# Design review: a minibinder against a TumE family protein

The binder covered a surface made of an exposed strand edge and the neighboring helices of its target, a toxin-antitoxin system TumE family protein from Gammaproteobacteria. All structures and outcomes here came from computational prediction, and real binding may differ.

Target sequence: MNPDQGMENLLEMNGWIIQQERGYWVRLEAWRVEPSEHIPHGIRYNLTLHDHHNQRLMGFDNAHVPKAGRKRGYKGRIVEYDHQHTDMNCKGEPYCFESPAQLIEDFWTAVDDCLKKHGVIG

Starting binder, 85 residues: RRRYVIIYYRGGLIFEFVFEGDNIYLYVRNADGGPPPSKSIPLRIDDRGLRVIVVRGFDLDDDTLDLVDRLTNVVLSFVPYLLRR

This is the structural model for those sequences.
């Protein structure tokens, strides 16, 4: 998937709900914003997994900009603190956004891992 | 195998993709209710042999058909992530 196609796919997924086994479910949100030092790639996203009681178990988002860890873009790399949540009470961990395609791969991998840990899938 | 149901809401319509063997059924219905999806129309077969079949209870206008094409393209790109287990 080339970067332009990955970006279009990510933006088209805004508002999608993807059901998983046993009433678990995923919500995908993504939209364009004005590029800035905090969001140099110009995409705001919130990708989350919920259990059958609608409690958030994990998520990837960039709605929060860590003041101490902020980095300016420079040639070759855009590095931003994007948050990953691995359980419903987890602290945000830094996530290095590389591309929309990589974000999608990393998110679905984390979903599978979380569902396995909760015995939802084998 | 896992079956995935993708629910997408736009313009008062609900789009639901259901995976069943080599078939991907796209159910299109009004969010307010109305005729249940009942008429199956083949949309495409991809290079992996997956068949996308639209199931609807009413005629879809051109803008909605364009949206259906875009949604289907994204769903087909998700197949490796949705069906890898």
């Amino acid at each position: 998937m080339n970067p332009d196609q990955g970006m279009e796919n990510l933006l088209e997924m805004n508002g999608w709900i993807i059901q998983q086994e046993r009433g678990y479910w995923v919500r995908l949100e993504a939209w364009r914003v004005e590029p800035s030092e905090h969001i140099p790639h110009g995409i705001r996203y919130n990708l989350t997994l919920h259990d059958h009681h609608n409690q958030r178990l994990m998520g990837f988002d960039n709605a929060h900009v860590p003041k101490a860890g902020r980095k300016r873009g420079y040639k070759g790399r855009i590095v931003e603190y994007d948050h990953q949540h691995t359980d419903m009470n987890c602290k945000g961990e830094p996530y290095c956004f590389e591309s929309p395609a990589q974000l999608i791969e990393d998110f679905w991998t984390a979903v599978d891992d979380c569902l396995k840990k909760h015995g939802v899938i084998g | 195998r896992r079956r995935y149901v993708i629910i997408y809401y736009r313009g008062g319509l609900i789009f639901e993709f259901v995976f069943e063997g080599d078939n991907i059924y796209l159910y299109v219905r009004n969010a307010d209710g109305g005729p249940p999806p009942s008429k199956s129309i083949p949309l495409r077969i991809d290079d992996r042999g997956l068949r996308v079949i639209v199931v609807r209870g009413f005629d879809l206008d051109d803008d909605t058909l364009d949206l259906v094409d875009r949604l289907t393209n994204v769903v087909l790109s998700f197949v490796p992530y949705l069906l890898r287990r």

The binder's first strand paired with the target's strand at Ile17 and Gln19. Its helix lay across the target's Asn9, Glu12, Met13 and Trp16 and reached toward Ile104, Glu105, Trp108 and Asp112. Each trial changed the best binder so far, called the template, and was judged against it.

## Trial 1: valine 5 to serine

Once serine replaced Val5, the binder was predicted to grip more loosely than the template. The backbone hydrogen bond to the target's Gln19 survived, but valine's packing against that residue gave way to another hydrogen bond. Because water competes for such bonds, this was probably a poor trade.

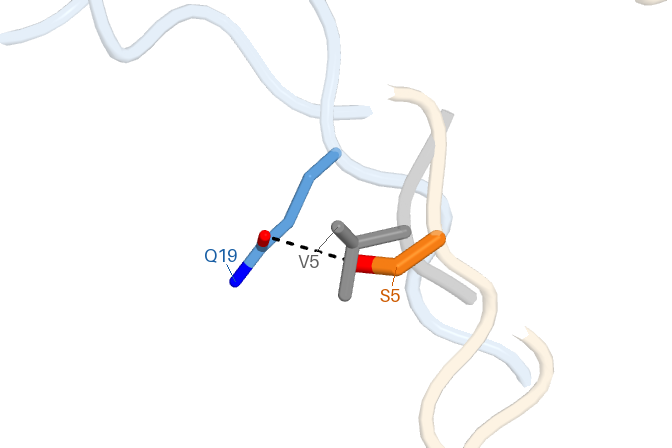
Valine 5 to serine, with the old side chain gray, the new one orange and the target's Gln19 blue. Dashes in these pictures mark polar contacts in a single prediction; the text counts only contacts that most of the models share.

## Trial 2: valine 75 to alanine, tyrosine 81 to leucine

I judged Ala75 with Leu81 a heavy loser for predicted binding. Val75 had rested on the target's Trp16, and Tyr81 on its Ile104, Glu105 and Trp108. The variant could not be placed reliably. Both changes removed nonpolar surface, so either could have been responsible.

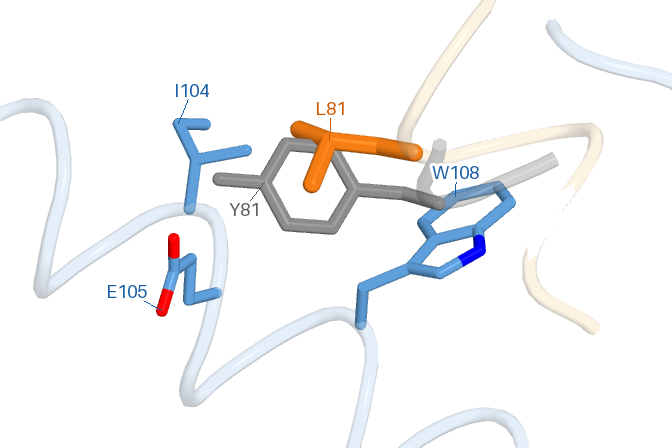
Tyrosine 81 to leucine, beside the target's Ile104, Glu105 and Trp108.

## Trial 3: arginine 10 to tyrosine, valine 74 to phenylalanine

The computed effect of Tyr10 and Phe74 on binding was a large reduction, with no dependable complex. Tyrosine could not reproduce Arg10's salt bridge to the target's Glu12. Phenylalanine may also have crowded Val74's seat among the target's Asn9, Glu12, Met13 and Trp16.

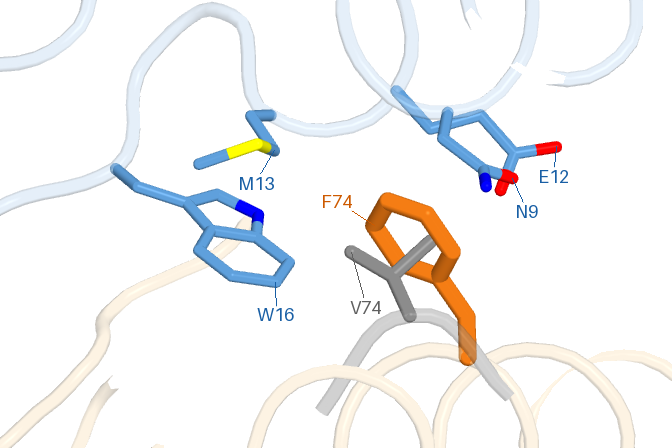
Valine 74 to phenylalanine, among the target's Asn9, Glu12, Met13 and Trp16.

## Trial 4: arginine 3 to lysine, valine 75 to proline

Against the template, Lys3 with Pro75 came out far worse in the prediction, and its position on the target was uncertain. Arg3, in a loop, had only grazed the target's Glu21, whereas Val75 had met its Trp16. Proline tends to break helices, making it the likelier culprit, though it was not tested alone.

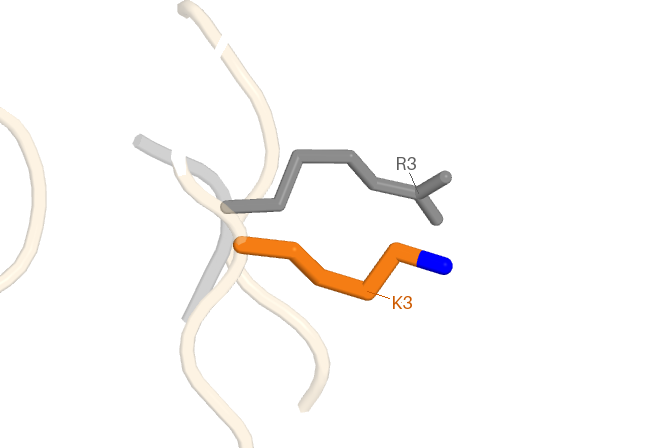
Arginine 3 to lysine, with no target residue near enough to draw.

## Trial 5: valine 5 to phenylalanine, isoleucine 7 to leucine

With Phe5 and Leu7 in place, the binder was expected to hold less tightly than the template. Both kept their backbone hydrogen bonds, to the target's Gln19 and Ile17 respectively, and Phe5 still leaned on that glutamine. The contacts did not explain the loss, though the original beta-branched residues may have suited a strand better.

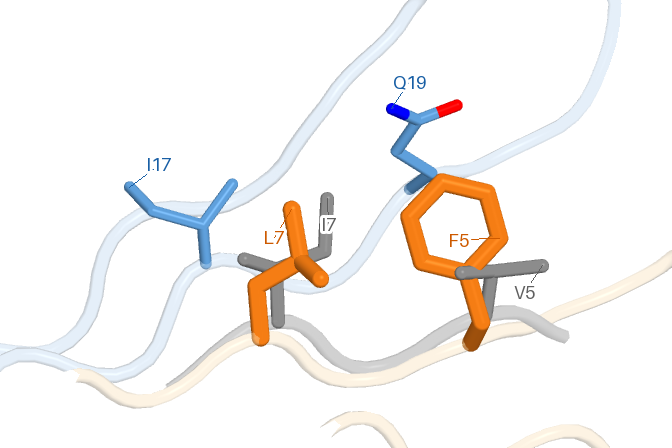
Valine 5 to phenylalanine and isoleucine 7 to leucine, opposite the target's Ile17 and Gln19.

## Trial 6: arginine 70 to methionine

I counted methionine at position 70 as a major loss for modelled binding. From the binder's helix, Arg70 had formed a salt bridge with the target's Glu12, and the variant found no trustworthy placement. As this was the only change, the positive charge appeared important.

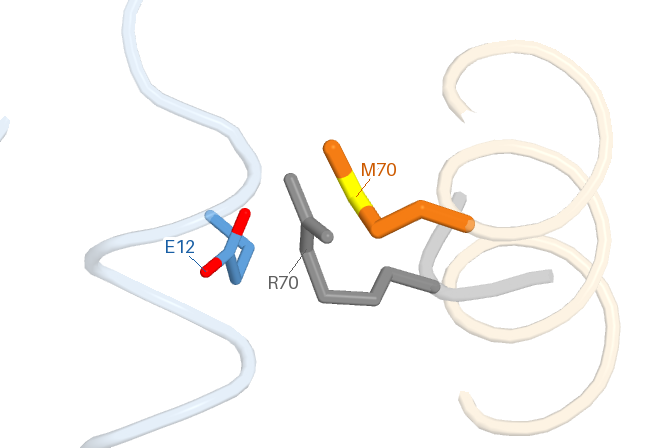
Arginine 70 to methionine, near the target's Glu12.

## Trial 7: valine 74 to alanine

The predicted effect of Ala74 on binding was an improvement, and this design became the template. Alanine stayed against the target's Asn9, Glu12 and Trp16 but lost valine's contact with Met13. Elsewhere, the binder's Arg70 gained packing against the target's Glu12, and its Arg84 a salt bridge to the target's Glu105. The smaller, helix-friendly side chain may have let the helix settle more comfortably.

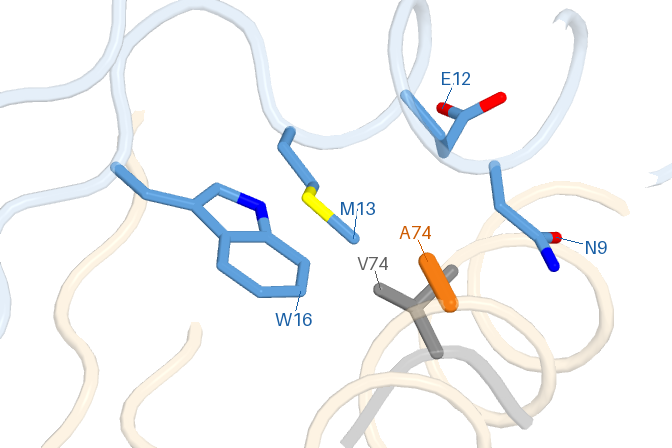
Valine 74 to alanine, among the target's Asn9, Glu12, Met13 and Trp16.

## Trial 8: leucine 71 to glutamine

Compared with the new template, Gln71 was computed to be far worse. Leu71 had lain against the target's Glu12, and no reliable arrangement emerged after the change. A polar amide may have been costly to bury on this face of the helix.

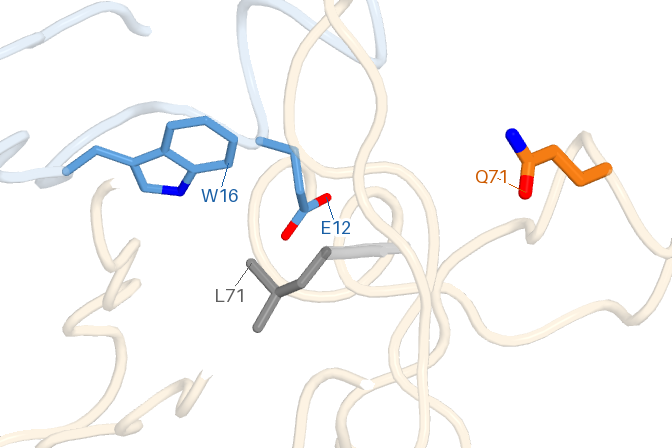
Leucine 71 to glutamine, overlaid on the earlier design's pose, with the target's Glu12 and Trp16.

## Trial 9: arginine 2 to histidine, arginine 84 to lysine

Once His2 and Lys84 were introduced, the predicted grip was looser than the template's. In the binder's opening loop, Arg2's packing and salt bridge with the target's Glu21 were reduced to a hydrogen bond. Lys84 made no lasting contact, whereas Arg84 had bridged to the target's Glu105 and hydrogen-bonded to its Thr109. A new contact between the binder's Tyr8 and the target's Gly15 apparently did not compensate.

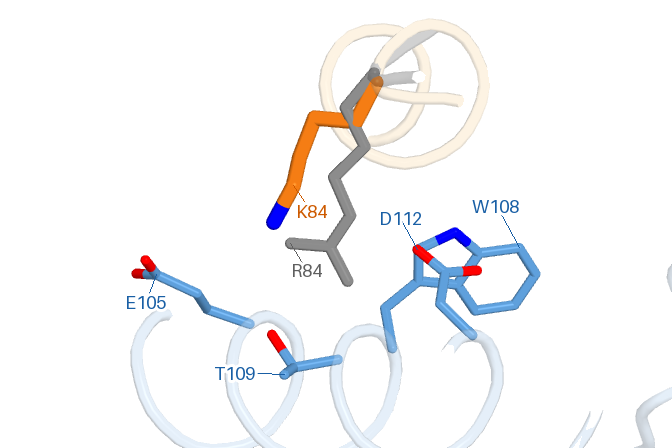
Arginine 84 to lysine, near the target's Glu105, Trp108, Thr109 and Asp112.

## Trial 10: arginine 70 to serine, asparagine 73 to phenylalanine

I rated Ser70 with Phe73 a loser by a wide margin for predicted binding. Arg70 had both lain against and paired its charge with the target's Glu12, while Asn73 had only brushed its Asn9. The complex was left unresolved. Losing arginine could have sufficed, as in trial 6, so phenylalanine's share remained unknown.

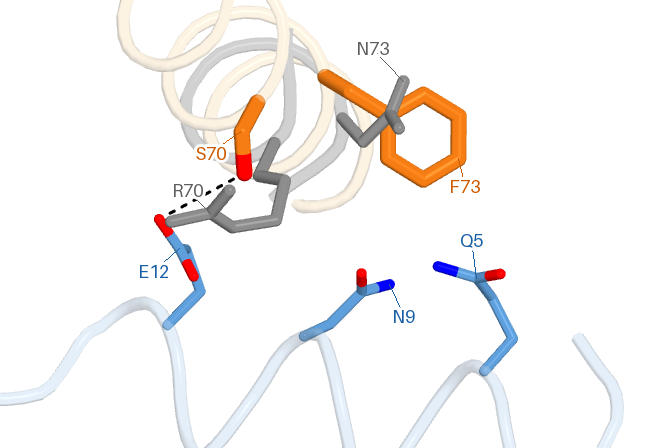
Arginine 70 to serine and asparagine 73 to phenylalanine, near the target's Gln5, Asn9 and Glu12.

## Trial 11: phenylalanine 78 to tyrosine

The modelled effect of Tyr78 on binding was a large reduction. Phe78 had nestled among the target's Met13, Trp16, Ile18, Ile104 and Trp108. Of these, tyrosine kept only Met13 and Ile104, and it turned toward the target's Met1 and Asn9. The hydrophobic patch probably had neither room nor a partner for the added hydroxyl.

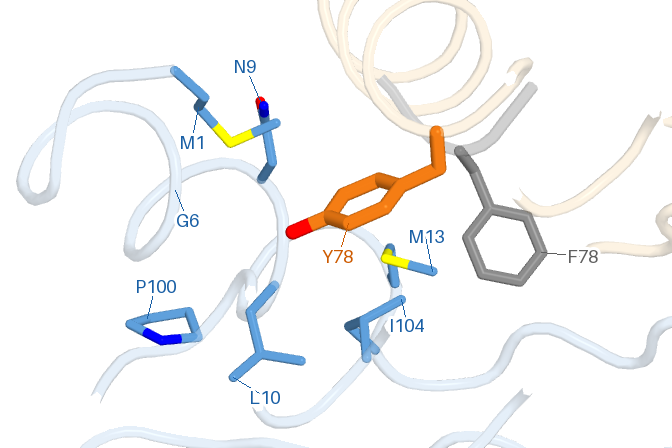
Phenylalanine 78 to tyrosine, with target residues including Met1, Asn9, Met13 and Ile104.

## Trial 12: tyrosine 8 to tryptophan, tyrosine 81 to lysine

Set against the template, Trp8 with Lys81 was predicted to be far worse, with no convincing fit to the target. Tyr8 had touched the target's Trp16. Tyr81 had covered the target's Ile104, Glu105 and Trp108 and hydrogen-bonded to its Ala101 backbone. Extra bulk on the strand, or a charge replacing that aromatic cover, could have done the damage.

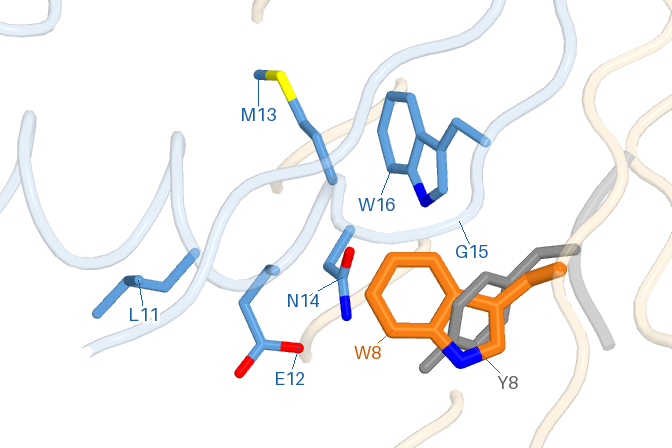
Tyrosine 8 to tryptophan, beside the target's Leu11 through Trp16.

## Trial 13: arginine 51 to proline

After Arg51 became proline, the binder was expected to grip far more loosely, and its placement became unreliable. Arg51 sat in the binder's fifth strand without any persistent target contact, so the interface offered no explanation. Proline lacks a backbone amide hydrogen and may have disrupted the binder's own sheet.

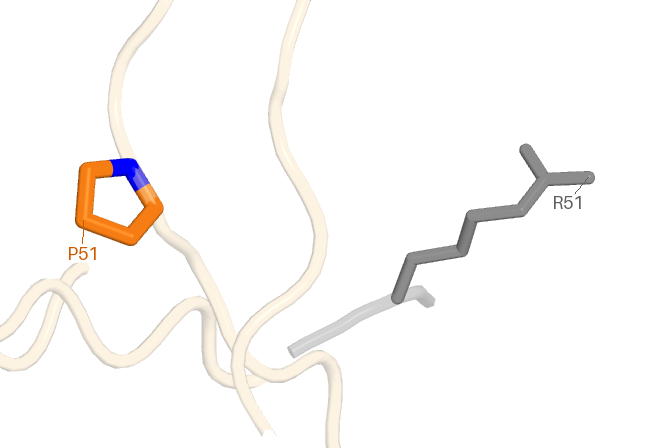
Arginine 51 to proline, overlaid on the earlier design's pose, with no target residue near enough to draw.

## Trial 14: arginine 10 to asparagine, leucine 67 to tyrosine

I judged Asn10 with Tyr67 a severe loss for computed binding, and no credible complex emerged. Arg10 had formed a salt bridge with the target's Glu12, which Leu67 scarcely reached from the helix. The missing charge was a plausible cause, but so was the bulkier ring.

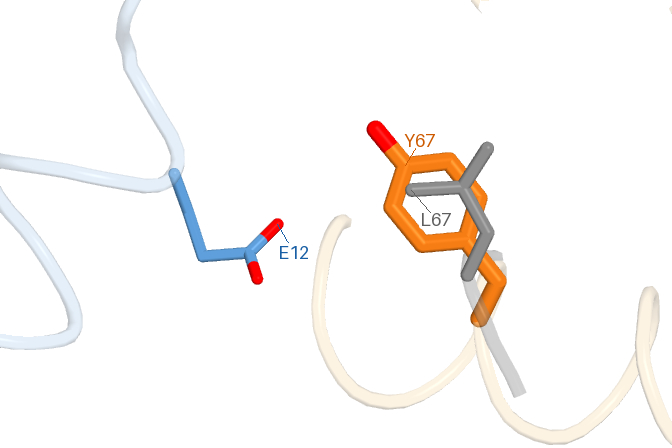
Leucine 67 to tyrosine, near the target's Glu12.

## Trial 15: leucine 71 to alanine, phenylalanine 78 to valine

The predicted effect of Ala71 and Val78 on binding was a large improvement, and both joined Ala74 in the template. Ala71 only skimmed the target's Glu12 and Trp16, where leucine had pressed on the glutamate. Val78 kept the target's Met13 and Trp16 but gave up Ile18, Ile104 and Trp108.

The binder's Arg10 gained hydrogen bonds to the target's backbone at Glu12 and Asn14. Meanwhile its Ser77 lost a hydrogen bond to the target's Asn9, and its Arg84 lost the bridge to the target's Glu105. A slimmer helix face may have seated the whole binder better, but neither change could be credited separately.

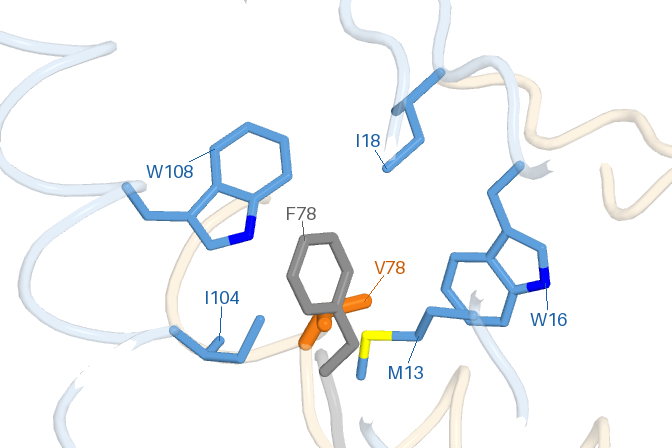
Phenylalanine 78 to valine, with the target's Met13, Trp16, Ile18, Ile104 and Trp108.

## Trial 16: asparagine 73 to glutamine, serine 77 to phenylalanine

Relative to the updated template, Gln73 with Phe77 was modelled as worse. Like asparagine, Gln73 hardly met the target's Gln5 and Asn9. Phe77 turned serine's glancing contacts with the target's Asn9 and Met13 into firm ones and also reached Ala101 and Ile104. Added contact did not explain a loss, although the ring may have fitted with strain.

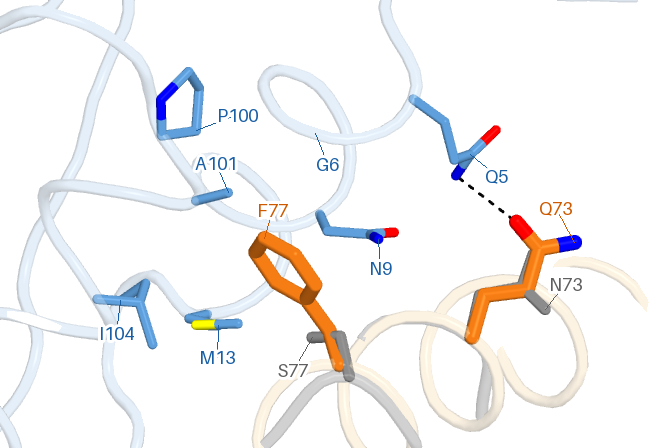
Serine 77 to phenylalanine and asparagine 73 to glutamine, with target residues including Gln5, Asn9, Met13, Ala101 and Ile104.

## Trial 17: arginine 70 to leucine

Once leucine replaced Arg70, the binder was predicted to hold more weakly than the template. Leucine lay against the target's Glu8 and Glu12 but could not keep the salt bridge to the latter. The binder's Arg10 gained packing on that same Glu12 while losing its hydrogen bonds to the target's backbone. Nonpolar contact seemed a poor substitute for charge beside these acidic residues.

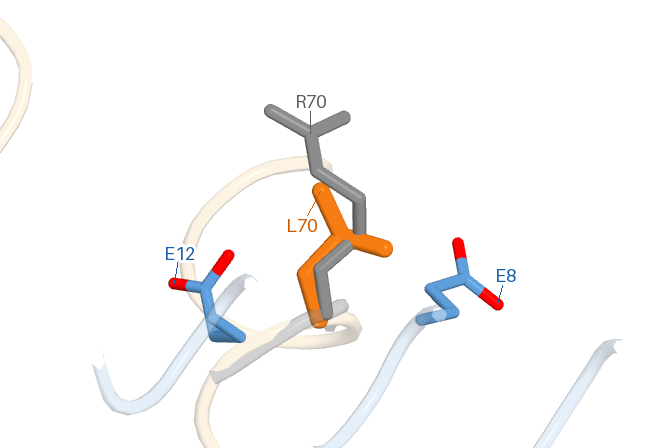
Arginine 70 to leucine, beside the target's Glu8 and Glu12.

## Trial 18: tyrosine 81 to leucine, leucine 82 to valine

I rated Leu81 with Val82 a heavy loser for expected binding. Position 81 still met the target's Ile104, Glu105 and Trp108, position 82 still met that tryptophan, and the binder's Tyr8 gained a hydrogen bond to the target's Glu12. These contacts did not account for the drop, but the smaller side chains may have covered the same residues less fully.

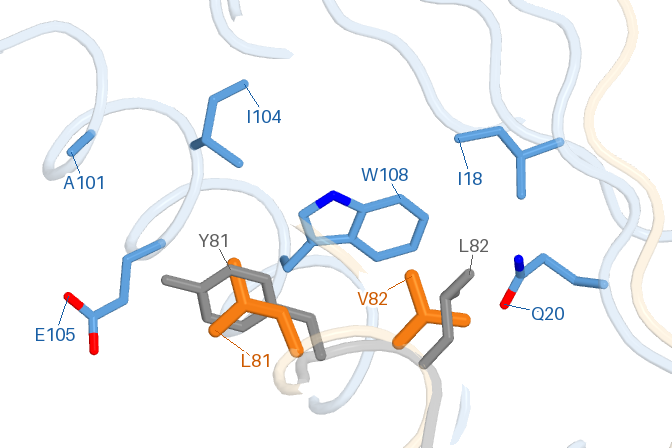
Tyrosine 81 to leucine and leucine 82 to valine, with target residues including Ile104, Glu105 and Trp108.

## The final design

The best design came from trial 15 and was predicted to bind far better than the start. It carried leucine 71 to alanine, valine 74 to alanine and phenylalanine 78 to valine.

Final sequence: RRRYVIIYYRGGLIFEFVFEGDNIYLYVRNADGGPPPSKSIPLRIDDRGLRVIVVRGFDLDDDTLDLVDRATNAVLSVVPYLLRR

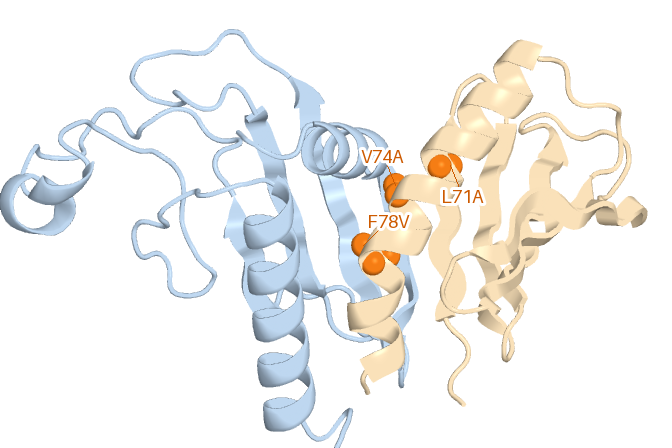
The whole final complex, with the target pale blue, the binder pale orange and the side chains that differ from the start as orange spheres.

## What the target wanted from a binder

The predictions favored a binder strand paired with the target's Ile17 and Gln19, with beta-branched residues at positions 5 and 7. The binder's Ile6, Tyr8 and Val75 supplied nonpolar contact around the target's Trp16. On the helix face over the target's Glu12, Met13 and Trp16, small nonpolar side chains did best: Ala74, and Ala71 together with Val78.

They also favored arginine at binder positions 10 and 70, facing the target's Glu12, although only position 70 was tested alone. The binder's Arg2, Arg84 and Arg85 added salt bridges at the target's Glu21 and Asp112. Over the target's Ile104 and Trp108, the better designs kept the larger Tyr81 and Leu82, though that evidence came only from paired changes.

The predictions argued against proline within the binder's strands or helix, polar groups at positions 71 and 78, and removing the interface arginines. Variants with new aromatic bulk at positions 67, 73, 74 or 77 also lost, always alongside another change. Overall, a compact helix face flanked by complementary charges appeared to matter more than how much of the target any one side chain touched.